The target is an HNH nuclease domain-containing protein from Halomonas.

Target sequence: MGTERKAWTDIHRLLALSLYCRLTFGQLHRERSEVIWLAERMGRSASSVAMKLSNYASLDPEVLALGKKGLTGASHQDRLLWQRFIAEPETVARECEAAWLALGAEVERDEQENDYTGQDTVVLQKRRVGQSLFRKAVMIRYDTRCVITGLRHEDLLIASHIVPWQSRPEFRLDPANGLSLNALHDRAFDKGLLAIDAEDRIRVSPELAEVG

Starting minibinder: MKNLSDKQILKILLLNVKIAKERIMKNPKDKDYLKFAKRLLKNIRYFAKKYEKVADFNEEERELLEELYKNIKEGLKEVKKRLKEVKEEEEAQ

Here is the predicted structure of the unmutated complex.
């Protein structure tokens, strides 16, 4: 079956960007179930989507900071979207959320028309799509380093909200309201129990310890 | 940090700025950390200004905010001085 070559739309670029932010570097390949599923919904090959994801990886300072490389050849439009994500990360994250919600509505209609059972484990998850973009923006903001130690840890860094987003929802997707933290420090930071001093000793704020 | 008051959030930010200042002083020639510390202090300042615009801080919270800004300013002055010294030492070698 011949597949017509399609120009990438702005919506399809947003969907691919959000998938990029959800996946790890090793998961950006054409055999990944999320890649295959999204490619089908776009009318594209899985290889085409995997290539777009790898092009985004080539633009991502977090990938470079960890000694990894993406696929060169990102298009002008990919670079413009990435630049806009860096300049306006909250806006782009909301656009990605909207694009994925719209795609979810299409999937629900298709499920009613198709005899799909069990196969939908490759699922457009109701995930915090914006949270993945928030994390990426926070990592870039802090050069992929824990703000307490200044050290890089690919597998251990979490983007933690400074002001809980439930308290001030306007800050939910704003990377200025994020800190990049080692996972151990993030847990303690969430409880308000500690900071680490210049000798890497744990310090407890008495005022923070009485959060209740 | 769930259900933290504005006062507690400001104290958290201030503590982390003070820790950064200590690390700058204890690592005066660590160029990578100094560049990161500069970025950290600027980022906290930027967030504090956004937070100030939406929060209705009482007098005690305003005093904490002013102390936060003072400590950020002091930290930035020190880290910029140290980065200049490191650059000058590299050029002299």

All structures and binding effects described here are computed predictions, not measurements.

The first trial checks the binder replacements M1→Y and L15→Y in silico, and they look like a large downgrade from the start, which remains the incumbent. On helix 1, L15 rests against target A195, whereas the bulkier tyrosine lies along I202, R203 and V204. At the binder's tip, residue 1 trades a glancing contact with target D190 for packing on Q166. Binder R39 loses its hydrogen bond to the target's I140 backbone, but new contacts form too, so the size of the drop is unexplained.

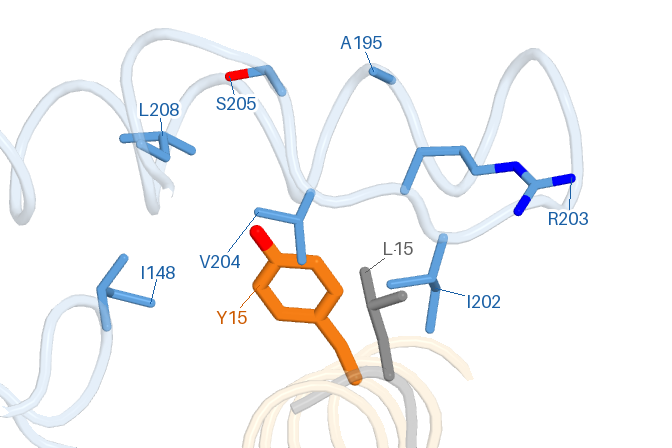
L15→Y near target A195 and I202 to V204, with the old side chain gray, the new one orange and target residues blue. Here and below, any dashes link polar atoms that lie close in one sampled model; only those that persist from model to model count as bonds in the text.

The binder with R23→I, N43→Y and F47→H is expected to bind far less avidly than the incumbent. It has no reliable pose, so we can only consider what is removed. Binder R23 forms a salt bridge with target D200, while on helix 2, N43 hydrogen-bonds to the target's R141 backbone and F47 sits among target I162, V163, F171, A176 and N177. Histidine may be too polar for that largely hydrophobic patch.

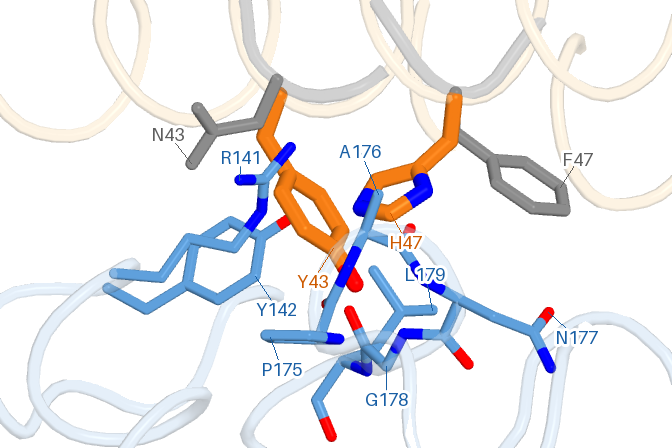
N43→Y and F47→H laid onto the earlier pose, near target R141, Y142, A176 and N177.

Predicted affinity following R23→A, F36→I and F47→W turns out far lower. Again the binder cannot be placed with confidence. Its F36 ordinarily covers target Y142, R145, V147 and G150. Isoleucine may cover that surface poorly and tryptophan may overfill the site at 47, though the effects cannot be separated.

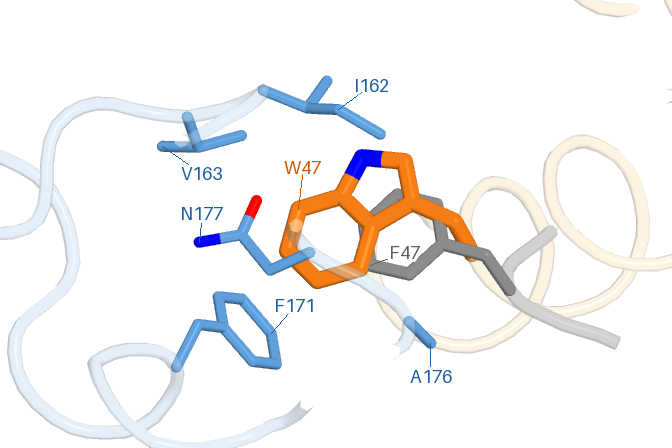
F47→W among target I162, V163, F171, A176 and N177.

The pair N16→A and Y46→W is modelled as unfavorable for binding. Binder N16 only grazes target I148 and A195, and alanine makes no lasting contact. Binder Y46 leans on target A176, which tryptophan merely brushes despite its size. Binder N43 also loses its hydrogen bond to the target's R141 backbone, suggesting that helix 2 sits less snugly.

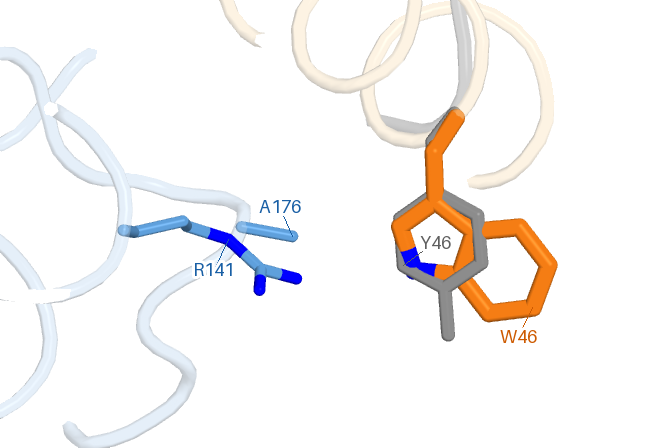
Y46→W beside target R141 and A176.

Checked in silico, L4→Y, I9→M and V54→A look like a severe downgrade, with no dependable pose. In the incumbent, loop residue L4 has no stable partner, I9 meets target V163, and V54 lies against target F171 while its backbone hydrogen-bonds to R168. Alanine could keep that bond in principle, but offers less hydrophobic surface to hold it in place.

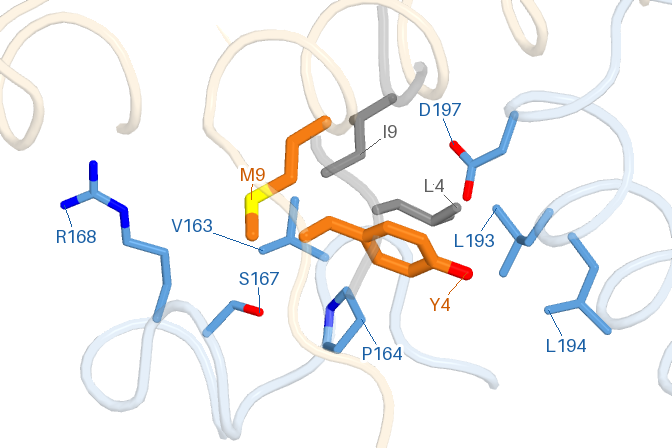
L4→Y and I9→M, with target residues including V163, P164 and R168.

With M1→W and I19→V, the binder is predicted to bind less avidly. Where M1 skims target D190, tryptophan spreads over P164, W165 and Q166. On helix 1, however, shortening I19 gives up target I196 and R203, keeping D197 and adding A195, and binder N43 again loses its bond to the target backbone. Packing by a presumably mobile terminus may not make up for those losses.

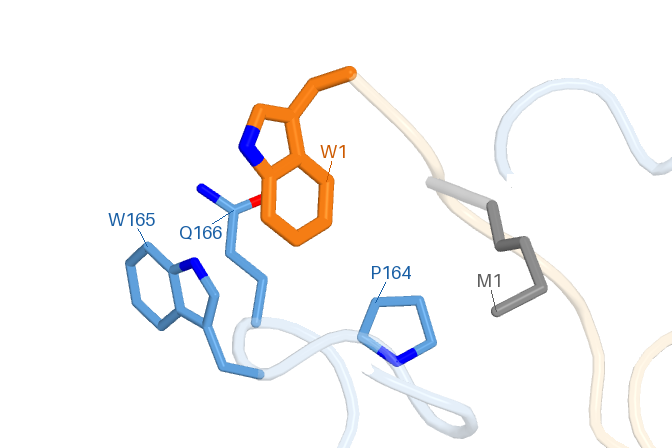
M1→W against target P164, W165 and Q166, with the old binder laid onto the new pose.

Computed affinity after R23→M and Y46→Q comes out higher, and this variant becomes the incumbent. Methionine gives up arginine's salt bridge to target D200 and hydrogen bonds to the I148 and D197 backbones, and only brushes V147 to G150. Glutamine exchanges packing on target A176 for a hydrogen bond to R141. Meanwhile binder N16, I19 and Y33 gain packing on target L179, I148 and L151, respectively. The benefit could come from the new bond, from this resettling, or both.

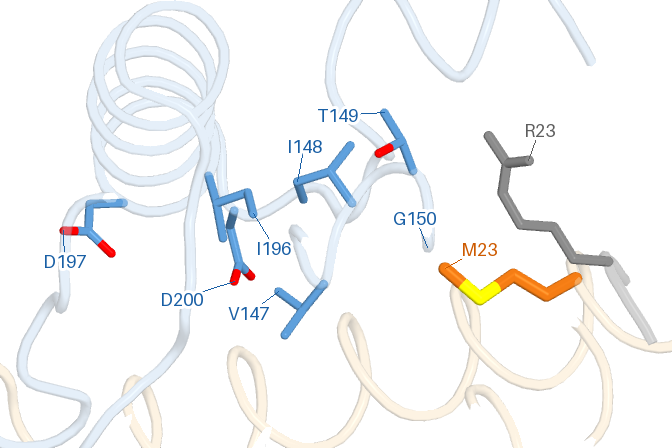
R23→M near target V147 to G150, D197 and D200.

Together, K26→E, F36→K and V54→S are predicted to be strongly unfavorable, and no trustworthy pose emerges. Binder K26 has no persistent contact in the incumbent, so suspicion falls on the other two. Lysine at 36 would put a positive charge beside target R145 in place of a well-packed ring, and serine at 54 would offer target F171 little nonpolar surface.

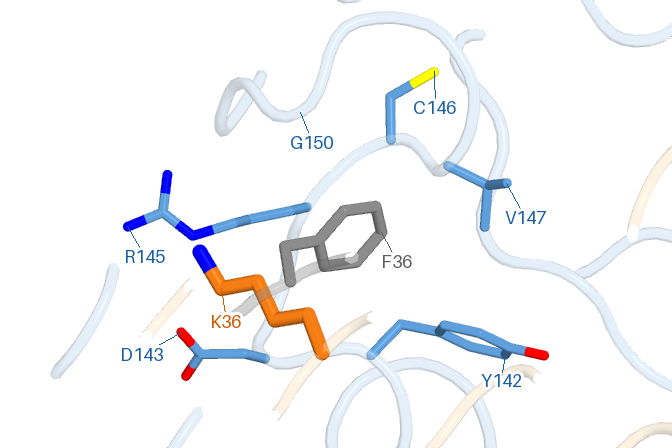
F36→K facing target Y142, R145, V147 and G150.

An in silico check of Y33→F and L40→N looks like a wash, so the incumbent stays. Without its hydroxyl, binder residue 33 loses a hydrogen bond to the target's T149 backbone but still touches L151. Further along helix 2, asparagine keeps leucine's contact with target Y142 and drops V147. Neither the hydroxyl nor a fully hydrophobic residue 40 seems essential.

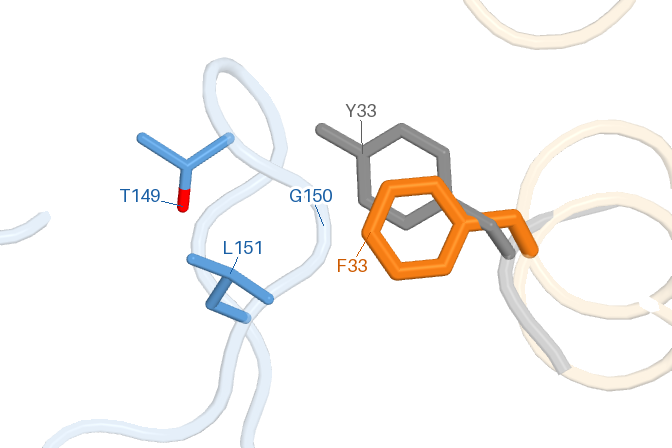
Y33→F beside target T149, G150 and L151.

A binder carrying M23→T and V54→E is expected to bind much less avidly, and its placement is uncertain. Its M23 has only light contacts to lose, whereas V54 nestles against target R168 and F171. Glutamate might seem a partner for that arginine, but the site probably prefers a nonpolar group against the arginine's stem and the neighboring ring.

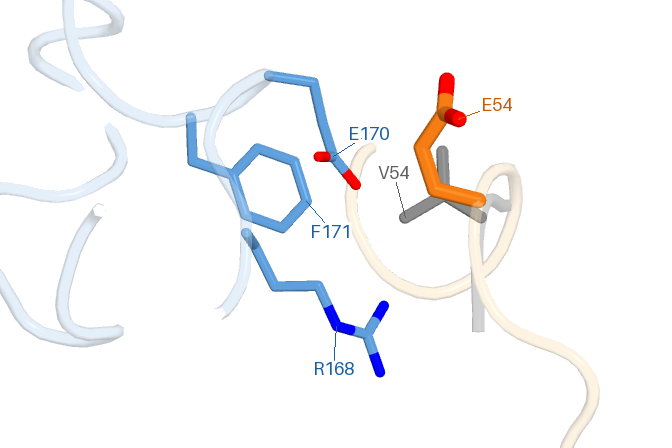
V54→E near target R168, E170 and F171.

Modelled affinity following E22→L and V54→W turns out far lower, again without a credible pose. Binder E22 has no regular target partner in the incumbent, which points tentatively to position 54. Tryptophan is hydrophobic but may be too large for valine's place against target R168 and F171.

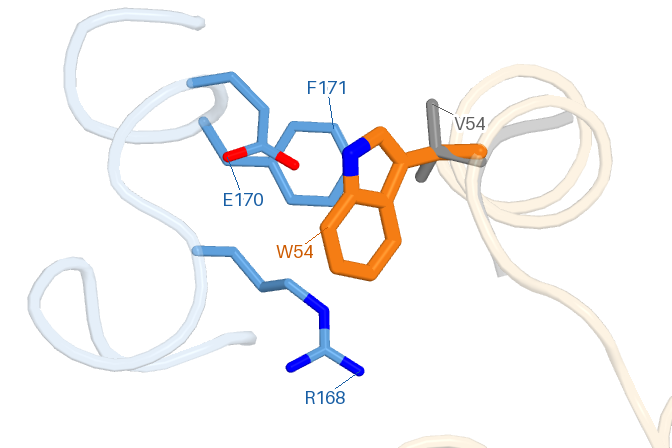
V54→W near target R168, E170 and F171.

The combination of L15→Q and L40→K is computed to be favorable for binding and becomes the incumbent. Lysine retains leucine's packing on target Y142 and V147 and adds a hydrogen bond to the V147 backbone, as suits an aliphatic stem ending in an amine. Binder residue 15 shifts from target I196 to L194, and binder N16 loosens from target L179. The lysine offers the clearer explanation, but it is not tested alone.

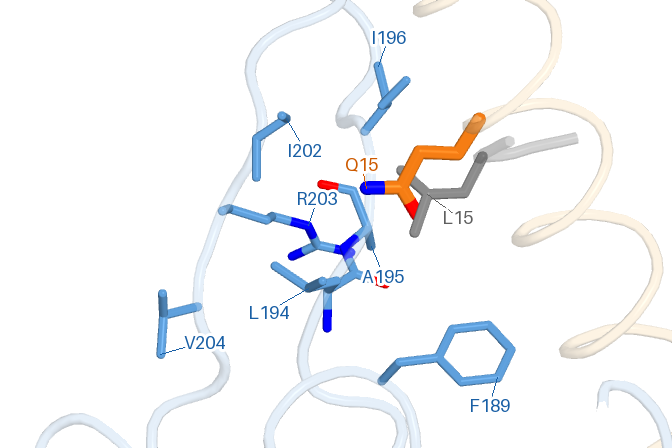
L15→Q, with target residues including F189, L194 and I196.

Checked computationally, Q15→L, R39→E and F47→Y look like a major downgrade, with no convincing pose. Binder R39 lies against target Y142 and D143, so glutamate there could be repelled by the aspartate. Tyrosine at 47 would push a hydroxyl into the patch around target I162 and F171. Leucine at 15 is less suspect, since earlier incumbents carry it.

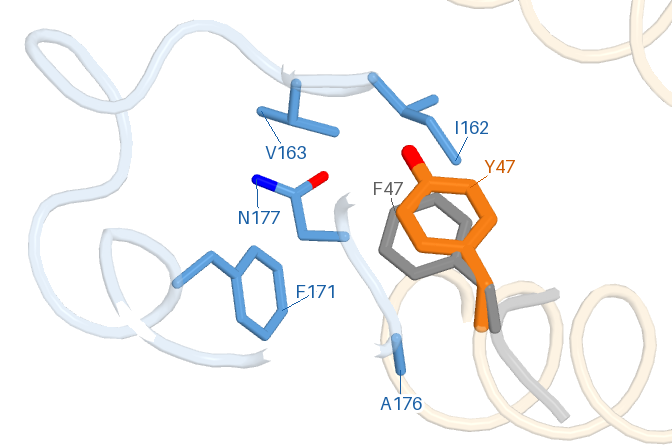
F47→Y among target I162, V163, F171, A176 and N177.

The binder with I12→K, Q15→L and N16→I is predicted to bind more avidly, and all three helix 1 replacements carry forward. Lysine preserves isoleucine's contact with target F189 and adds a salt bridge to D190. Binder residue 15 moves from target L194 onto F189. Where N16 only grazes the surface, isoleucine packs against target V147, L179 and F189, plausibly a better match for these hydrophobic side chains. Binder D32 also gains a salt bridge to target R145.

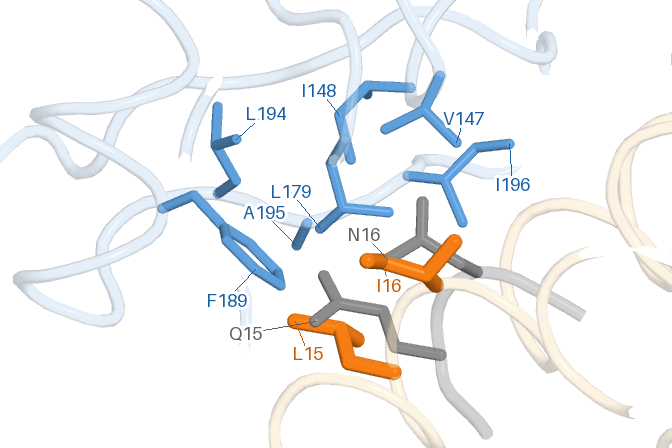
Q15→L and N16→I near target V147, L179, F189 and L194.

Predicted affinity following M23→D and N27→S is essentially unchanged, and the incumbent stands. Binder residue 23 loses a faint touch on target T149, while loop residue 27 has no steady contact in either form. Elsewhere, binder F36 picks up target C146 and the salt bridge from binder D32 disappears. Both replaced positions appear peripheral in this pose.

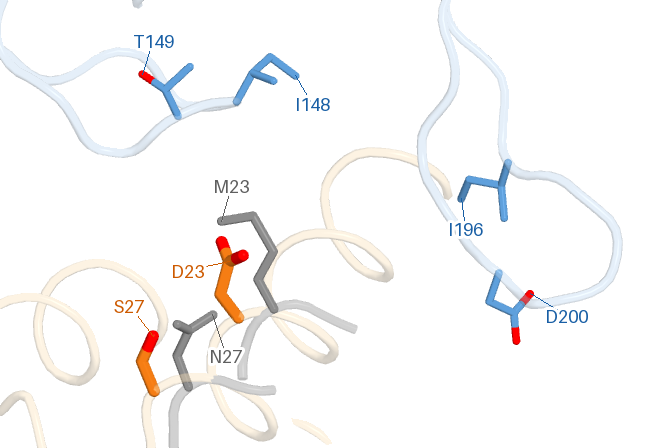
M23→D and N27→S, with target I148, T149, I196 and D200.

The set I19→R, E22→R and F47→M is modelled as roughly neutral for binding and is not kept. Arginine at 19 still packs against target I196, and adds I202 and hydrogen bonds to the I148 and D200 backbones. Arginine at 22 turns a marginal contact with target D200 into a salt bridge. Methionine occupies most of the F47 site but misses target V163. The polar gains may offset poorer packing, or neither change may matter much.

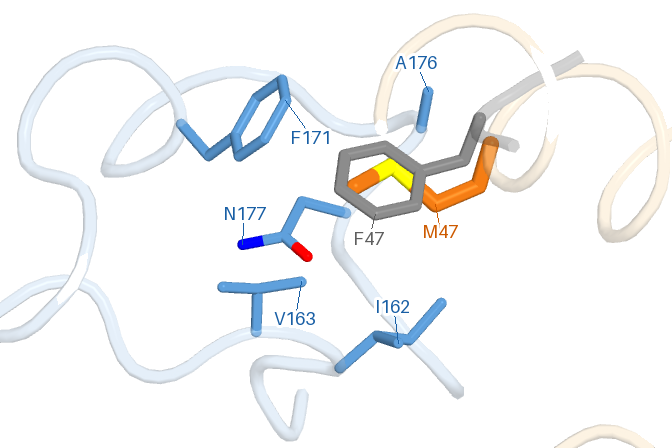
F47→M among target I162, V163, F171, A176 and N177.

The best design overall carries I12→K, N16→I, R23→M, L40→K and Y46→Q, with leucine at 15 as in the start. It is predicted to bind far better than the starting design, through a confidently modelled interface.

Final sequence: MKNLSDKQILKKLLLIVKIAKEMIMKNPKDKDYLKFAKRKLKNIRQFAKKYEKVADFNEEERELLEELYKNIKEGLKEVKKRLKEVKEEEEAQ

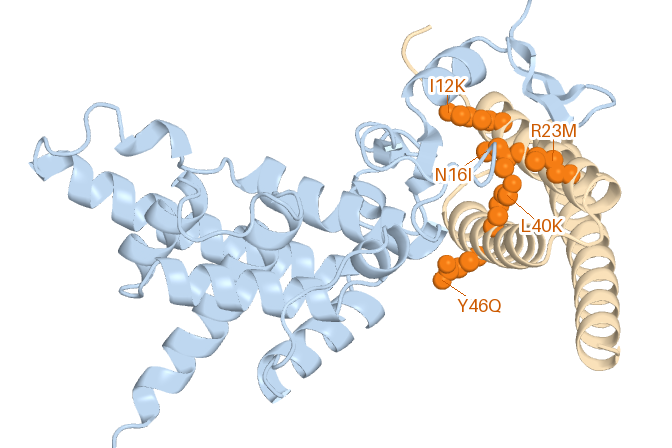
The final complex, with the target pale blue, the binder pale orange and side chains that differ from the start as orange spheres.

The predictions favor two binder helices that combine fitted hydrophobic packing with a few polar links, although every preference is inferred from replacements made in groups. On helix 2, they favor F36 over target Y142 and V147, F47 in the patch around target I162 and F171, and a compact V54 against target R168 and F171. Between these, binder K40 hydrogen-bonds to the target's V147 backbone, and binder N43 and Q46 to target R141. On helix 1, they favor aliphatic side chains at 9, 13, 15, 16 and 19, with I16 reaching target L179 and F189. Binder D6 and K12 supply complementary charges for target R168 and D190.

Position 23 needs no salt bridge, and methionine appears tolerable at 47. The predictions argue against histidine, tyrosine or tryptophan at 47, against smaller, polar or bulky residues at 54, and against losing the ring at 36. More tentatively, they disfavor tyrosine at 15, an acid at 39 and tryptophan at 46.